Q: A methionine lies among the strands of this site on the intracellular proteinase inhibitor from Planifilum fulgidum, with both oily and charged residues for company. What does such a surface want from an antibody Fv?

The target is: MAFRLTLENVGESPVRLTDQRARLSVGYLKEEQGVWEQELDALAGVTIPPGKSVQATATWRVDVPPGKYMVFLKGLTFSADGKQKLQDVGLGLFFVP

The starting design is: VH: QVQLVQSGAELKKPGSSVKVSCKASGYNFTKSYMNWVKQAPGQGLEWIGRIDPDTGETHYNQDFKDKATLTVDKSTNTAYMELSSLRSEDTAVYYCARTALLILRDWGQGTLVTVSS VL: DIQMTQSPSTLSASVGDRVTITCKASENVNENLSWYQQKPGKAPKLLIYGADFRATGVPSRFSGSGSGTDFTLTISSLQPDDFATYYCGQGRYQPITFGQGTKVEVK

The predicted pose of the binder on its target:
Amino acid sequence: MAFRLTLENVGESPVRLTDQRARLSVGYLKEEQGVWEQELDALAGVTIPPGKSVQATATWRVDVPPGKYMVFLKGLTFSADGKQKLQDVGLGLFFVP
Amino acid sequence: QVQLVQSGAELKKPGSSVKVSCKASGYNFTKSYMNWVKQAPGQGLEWIGRIDPDTGETHYNQDFKDKATLTVDKSTNTAYMELSSLRSEDTAVYYCARTALLILRDWGQGTLVTVSS
Amino acid sequence: DIQMTQSPSTLSASVGDRVTITCKASENVNENLSWYQQKPGKAPKLLIYGADFRATGVPSRFSGSGSGTDFTLTISSLQPDDFATYYCGQGRYQPITFGQGTKVEVK
């Protein structure tokens, strides 16, 4: 399974992602457990100007039971308007056949 | 089996501070965020913020950033919330809650903080 | 911040009734929606997560549905143990936000 993540700066100030690597995480909803995680090197240290985007990709060799799964971004750290922030973001749910 | 055990009820005067503890067991303490939630008497639930126990990094609800301070002690698997400059509207039950998959899965029993002159 | 609006605020019902509680998010939260039950003097208890998954030990009379902005909790046949206050909460974005609650009380 291939993931393509796009982070868009919809604000009016530049967004600087820190050198800490955010992680793309997958969890199994039935068991409430994380099952896979990958650091997103492409996001580390990137500056996103207003109205612009950065992309990151990850590939997961699916090795889990059929069922419903969550994909989410974990530990996204950035600065905007001179302030540092950290956020986790639910990206969606999907089925593994 | 996950358990979150909070410190006992507190009776405080306006202007003072209070530190509520939440001792975690039954999971890897550094692998899940710890959240704090306020419930004023007869009111709903309000998210205060969360802390990453691995790094100590915090994220606060804007309404609480000047009121609450979240810390952890990894050696005792304990999370703390300190409320400063207490006022009567800070009277509430405060819960710790563990994040699993962006869900507040496991909750402590709550700590009543009463602010009265 | 995402505002969560529950309906109704209070619901009077009898044992055996079908109870429906709705929750509307001000923005798309995908299926990152949970339902909690709270009884007086007790912590909230997770009932439903991922919009439609029952947490461990939750009776099958509880079900959730919805995606995006509109969500429903249904109790198919109300039991005496189900008189409580119910909250929805979204987990897609921080700050995590909750509905104002729905109190289900004896008719």

A: The structures and the effects of each swap are all computed, so nothing here is a measurement. HC and LC mark the binder's heavy and light chains, and residues without either label belong to the target. Numbering runs sequentially along each chain, not by an antibody scheme.

Q: LC N32, in CDR-L1, only grazes that methionine, M70, along with G90 and L93. What happens with LC N32F?

A: The calculation favors it, and it becomes the working design. The phenylalanine rests against M70 and the strand from G90 through L93. Glycines leave the backbone exposed, so a flat, nonpolar ring probably covers a surface that the short, polar asparagine can hardly reach.

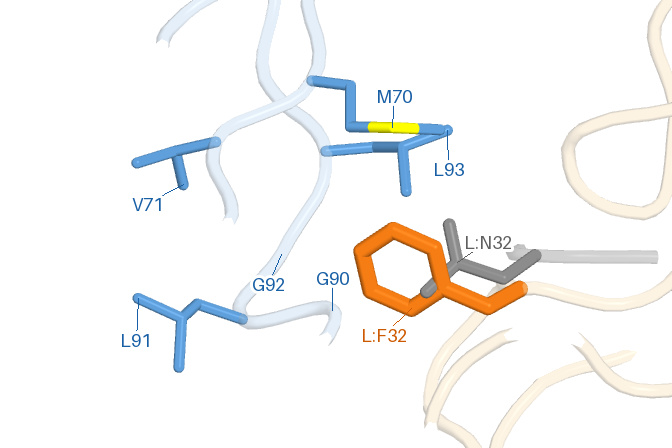
LC N32F beside M70, V71 and G90 through L93, with the old side chain gray, the new one orange and target residues blue. In every panel, a dashed line is a polar contact in that particular model; the text goes by what most predictions agree on, which may be fewer bonds.

Q: In CDR-L3, LC Q94 touches D88 and hydrogen bonds to it, while its backbone bonds to Q87. How does LC Q94S fare?

A: It comes out about level, and the working design keeps glutamine. Serine retains the backbone bond but gives up D88, suggesting that this side chain's contacts add little.

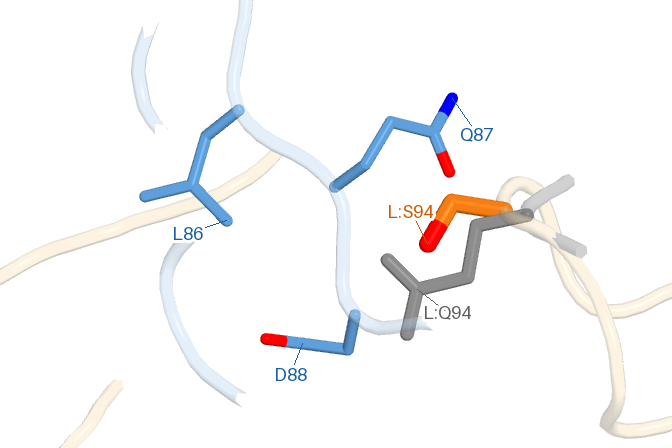
LC Q94S with target residues L86, Q87 and D88.

Q: And LC Q94W, at the same spot beside Q87 and D88?

A: Again the calculation is essentially indifferent, so glutamine stays. Tryptophan lies against L86, Q87 and D88 with no evident benefit. All these variants share the backbone bond to Q87, which may matter more than side-chain size.

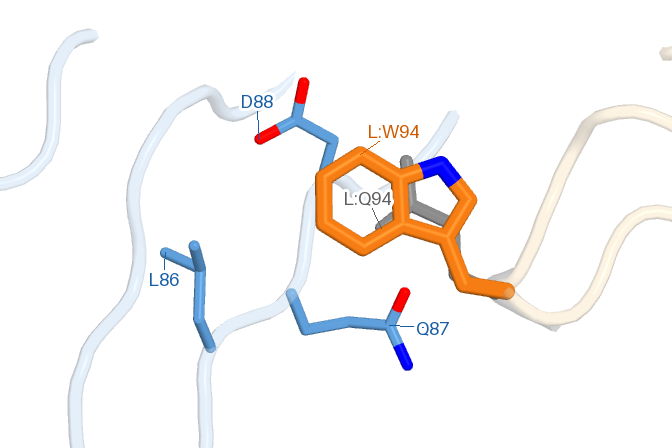
LC Q94W next to L86, Q87 and D88.

Q: HC I103, in CDR-H3, makes only glancing contact with L29 and M70. What about HC I103R?

A: This candidate is favored and carried forward. Arginine forms a salt bridge with E32, although HC L101 loses touch with L29. A long, positive side chain that reaches the glutamate seems more useful here than a hydrophobic one with little to lean on.

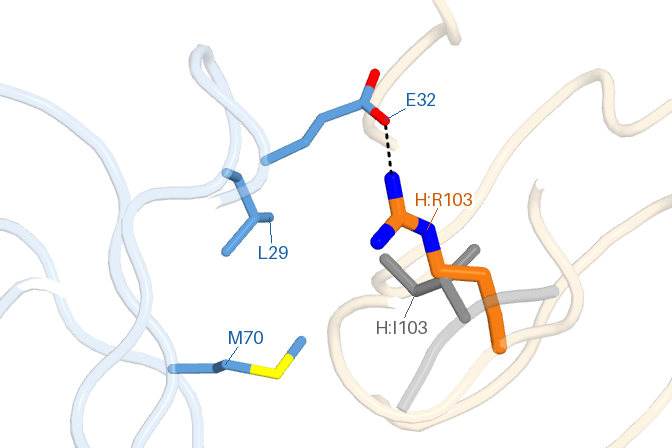
HC I103R with L29, E32 and M70.

Q: Its neighbor HC L102 sits against F72. What does HC L102V do?

A: The swap is disfavored, so leucine remains. Valine touches M70 instead of F72. HC R103 loses its bridge to E32 while HC R98 gains one, and HC Y33 no longer rests on D88. Leucine's extra length is probably needed to reach the aromatic ring and keep the loop seated.

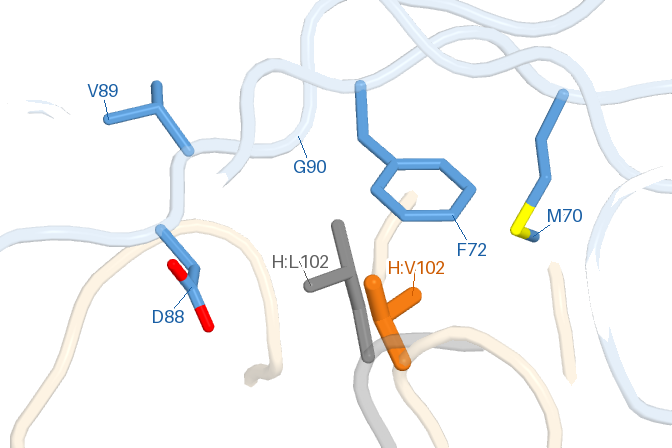
HC L102V near M70, F72 and D88 through G90.

Q: LC D52, in CDR-L2, has a salt bridge with K68. How is LC D52S judged?

A: The calculation disfavors it, and aspartate stays. Serine finds no lasting contact with the target. HC L101 picks up L29 and HC L102 picks up M70, but that packing apparently cannot replace the charge pair.

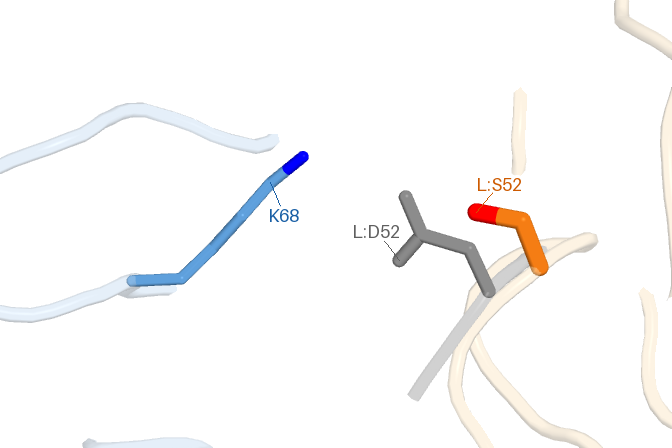
LC D52S and target residue K68.

Q: Back in CDR-L1, LC E31 leans on L93. What comes of LC E31I?

A: It is disfavored and set aside. Isoleucine still touches L93, but LC F32 no longer does, and LC N30 loses its hydrogen bond to the L91 backbone. The branched side chain may unsettle its neighbors, even though it looks like a natural partner for leucine.

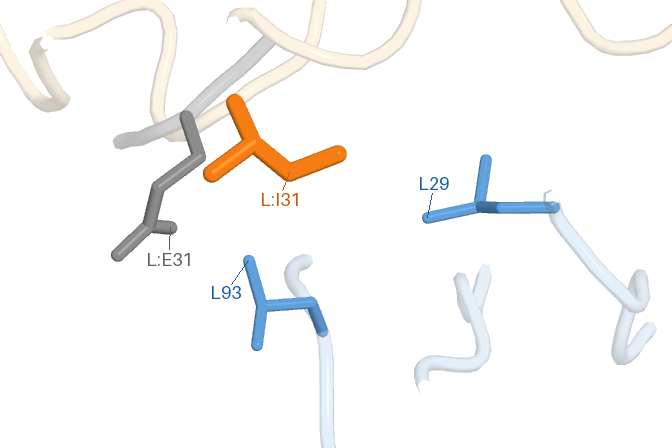
LC E31I with L29 and L93.

Q: LC F32 covers M70 and G90 through L93. What is the result of LC F32W?

A: That candidate is strongly disfavored, and phenylalanine stays. The prediction gives no reliable placement for the binder, so there are no new contacts to interpret. One possibility is that the larger ring does not fit between the loop and the strand.

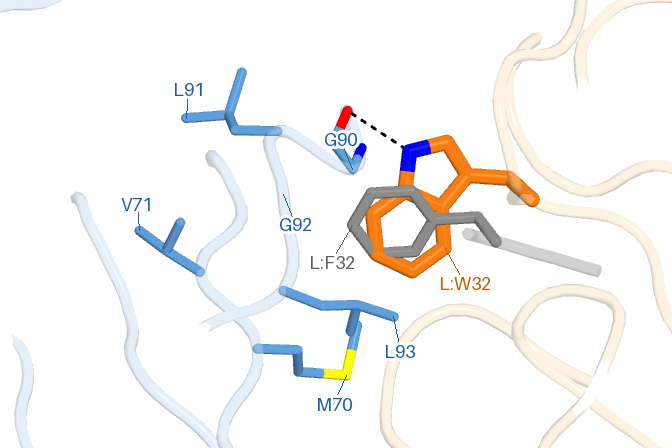
LC F32W with M70, V71 and G90 through L93.

Q: LC Y93, in CDR-L3, rests on V89. What about LC Y93L?

A: It is favored by the calculation and joins the working design. Leucine keeps the V89 contact. Elsewhere, LC E31 gains a salt bridge with K68, and HC R50 and LC Q94 bond to the backbones of L86 and D88, respectively. Hydrogen bonds from LC N30 to L91 and from the LC R92 side chain to G90 are lost. The smaller residue may let the interface settle differently.

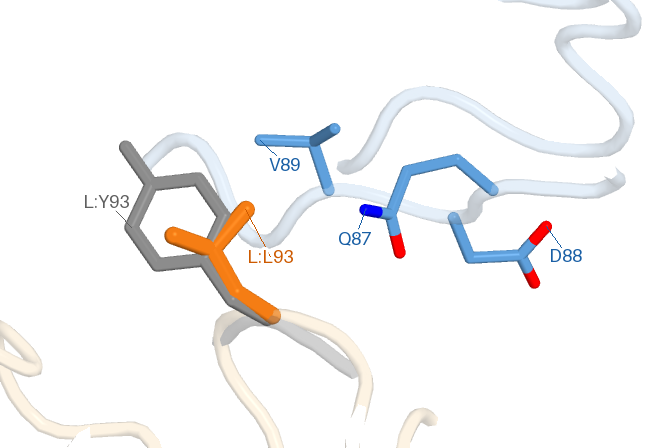
LC Y93L beside Q87, D88 and V89.

Q: HC R105, in CDR-H3, forms a salt bridge with E32. How does HC R105F turn out?

A: Disfavored, so arginine is retained. The ring touches E32 but cannot pair with its charge. HC R98 takes up a bridge to E32, while HC R103 loses its own and LC E31 loses its bridge to K68. Packing appears to be a poor substitute for positive charge here.

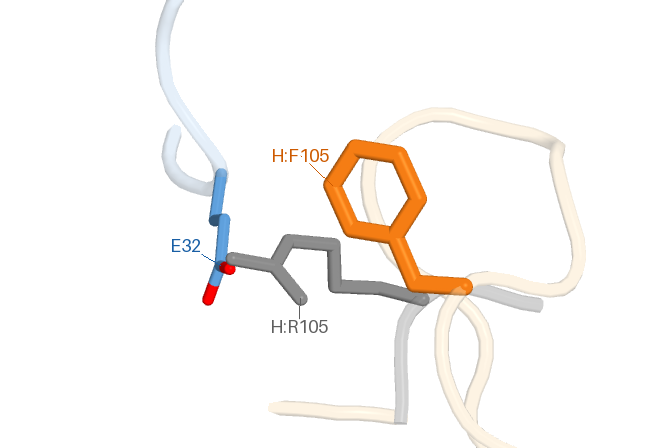
HC R105F and target residue E32.

Q: What if that same partner of E32 becomes tryptophan, in HC R105W?

A: The calculation strongly disfavors it, and it is dropped. Tryptophan also lies against E32, and HC R98 again replaces HC R103 as a bridging partner. This time LC D52 loses its bridge to K68. The added bulk may compound the loss of charge by disturbing other parts of the interface.

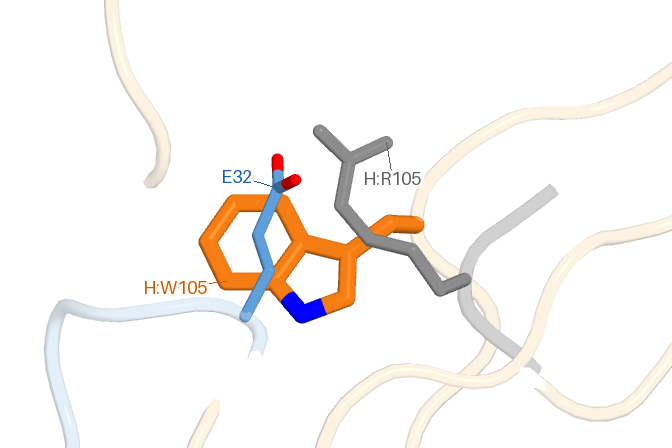
HC R105W beside E32.

Q: LC E31 now pairs with K68 as well as touching L93. What does LC E31R give?

A: A strongly disfavored candidate, so glutamate stays. No trustworthy bound arrangement emerges. Repulsion between arginine and K68 is a plausible cause, though there are no dependable contacts to confirm it.

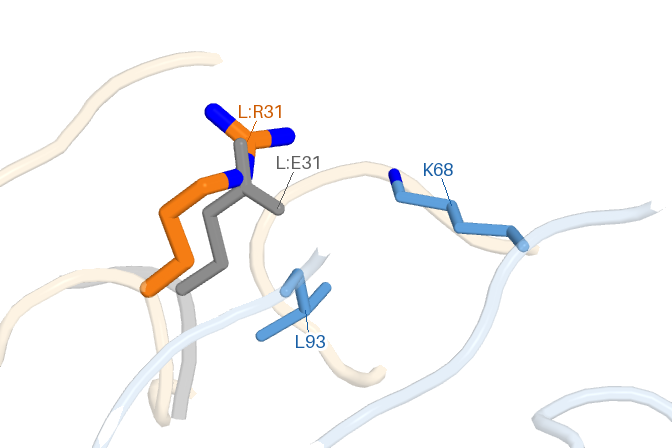
LC E31R with K68 and L93.

Q: Returning to the ring over M70 and G90 through L93, how does LC F32T do?

A: It is disfavored and not adopted. Threonine merely brushes G90, and the bridge from LC E31 to K68 disappears. Taken together, the variants suggest a narrow size preference: asparagine and threonine cover too little, tryptophan is too large, and phenylalanine fits.

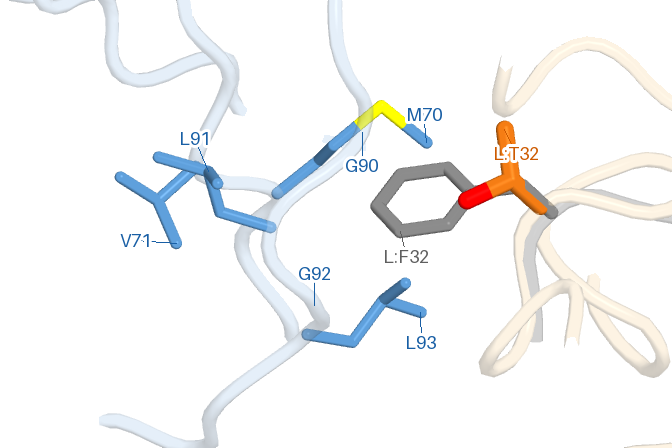
LC F32T near M70, V71 and G90 through L93.

Q: Neither LC L33 in CDR-L1 nor LC I96 in CDR-L3 consistently touches the target. What happens with LC L33V and LC I96T together?

A: The pair is favored, and both enter the working design. Neither new residue has a regular target contact either. LC L93 gains contact with Q87, while LC Q94 loses its packing there and its bond to the D88 backbone. These shifts do not explain the result, and neither swap can be credited alone.

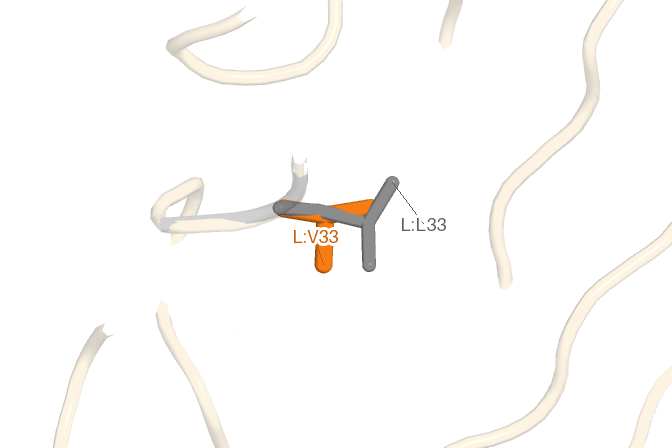
LC L33V, with no target residue near enough to be drawn.

Q: HC L101, in CDR-H3, touches E32, Q33, M70 and F72. Framework residue LC Y49 lies against L29 and M70 and bonds to the L29 backbone. What about HC L101F with LC Y49A?

A: The calculation disfavors the combination, and neither is kept. Phenylalanine retains the leucine's partners and adds G27 and G34, while alanine loses all that the tyrosine provides. That loss may outweigh the added packing, but the effects of the two swaps cannot be separated.

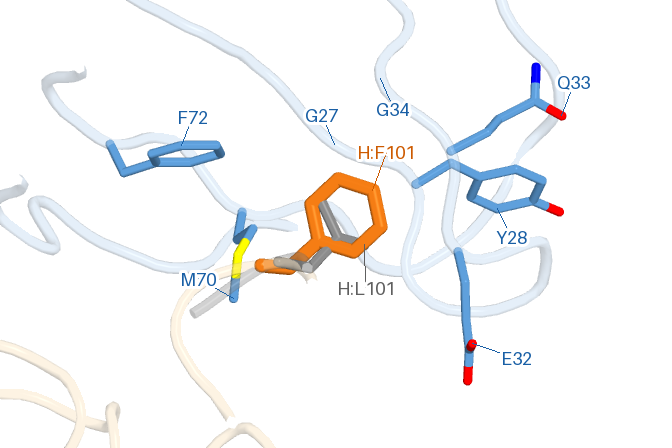
HC L101F among G27, E32, Q33, G34, M70 and F72.

Q: HC R50, in CDR-H2, bridges to D88 in the starting design but now just hydrogen bonds to the L86 backbone. How does HC R50I fare?

A: This swap is favored and carried forward. Isoleucine itself scarcely meets L86. However, HC Y33 gains a bond to the G75 backbone, and HC E57 leaves L86 to touch T77 and bond to Q84. The benefit is probably indirect, with removal of a long, charged side chain letting its neighbors find other partners.

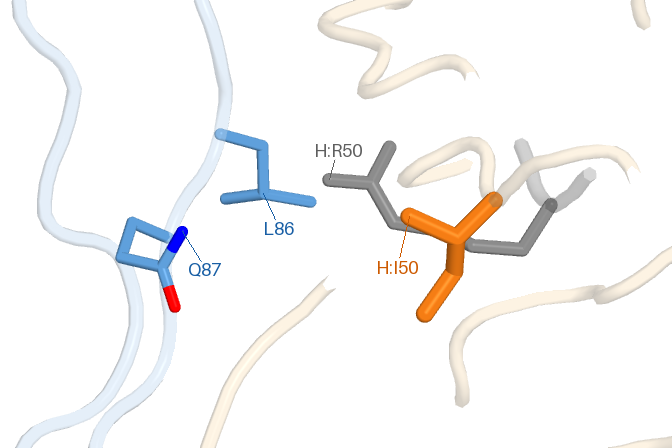
HC R50I beside L86 and Q87.

Q: HC L101 currently rests against E32, M70 and F72. What does HC L101R do?

A: It is disfavored, leaving leucine in place. Arginine touches G27, E32 and M70 and bonds to the E32 backbone, but loses F72. The E32 bridge passes from HC R103 to HC R98, the negative HC D106 comes close to E32, and LC Y49 loses its bond to L29. Another arginine likely disrupts the existing charge arrangement while sacrificing nonpolar contact.

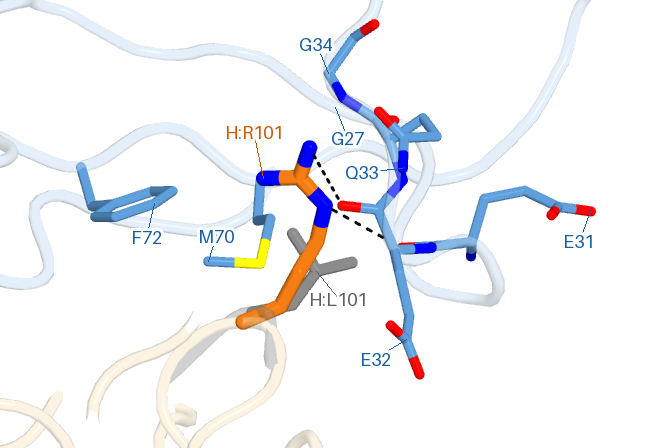
HC L101R with target residues G27, E32, Q33, M70 and F72.

Q: LC F53, in CDR-L2, lies on the helical residues L29 and K30. And LC F53W?

A: The outcome is about neutral, so phenylalanine remains. Tryptophan keeps those partners and also reaches K68. There seems to be room for a larger ring, but little reward for it.

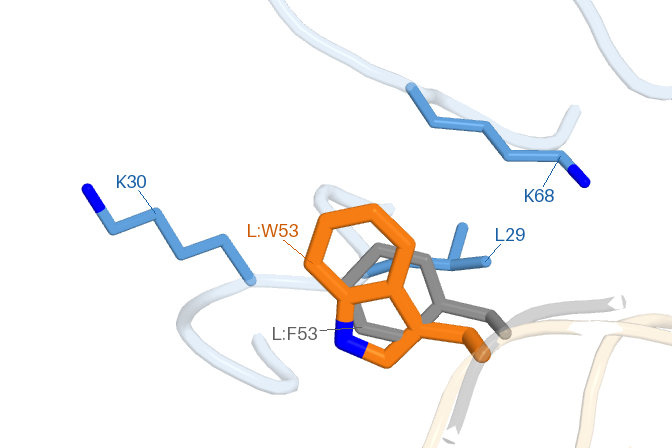
LC F53W near L29, K30 and K68.

Q: Which design comes out best overall?

A: The one carrying HC R50I and HC I103R with LC N32F, LC L33V, LC Y93L and LC I96T. The calculation strongly favors it over the start, and its interface is predicted with confidence.

Its sequence is: VH: QVQLVQSGAELKKPGSSVKVSCKASGYNFTKSYMNWVKQAPGQGLEWIGIIDPDTGETHYNQDFKDKATLTVDKSTNTAYMELSSLRSEDTAVYYCARTALLRLRDWGQGTLVTVSS VL: DIQMTQSPSTLSASVGDRVTITCKASENVNEFVSWYQQKPGKAPKLLIYGADFRATGVPSRFSGSGSGTDFTLTISSLQPDDFATYYCGQGRLQPTTFGQGTKVEVK

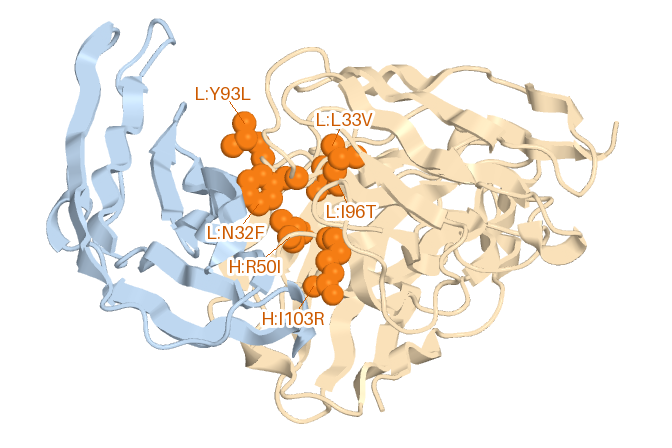
The whole final complex, with the target pale blue, the binder pale orange and side chains that differ from the start as orange spheres.

Q: So what does this target want from a binder?

A: The predictions favor closely fitted nonpolar side chains around M70 and F72: phenylalanine at LC 32 over G90 through L93, and leucines at HC 101 and HC 102. LC Y49 and an aromatic ring at LC 53 cover L29, while leucine is preferred to tyrosine at LC 93, against V89.

They also favor complementary charges, with arginines at HC 103 and HC 105 for E32, and acidic residues at LC 31 and LC 52 for K68. Backbone hydrogen bonds from HC T58, LC Q94 and LC R92 engage L86, Q87 and G90, respectively. The side chain at LC 94 can vary, and isoleucine is preferred to arginine at HC 50.

The changes to avoid, by these predictions, are enlarging or shrinking LC F32, shortening HC L102, putting arginine at HC 101, and removing or reversing the charges that face E32 and K68.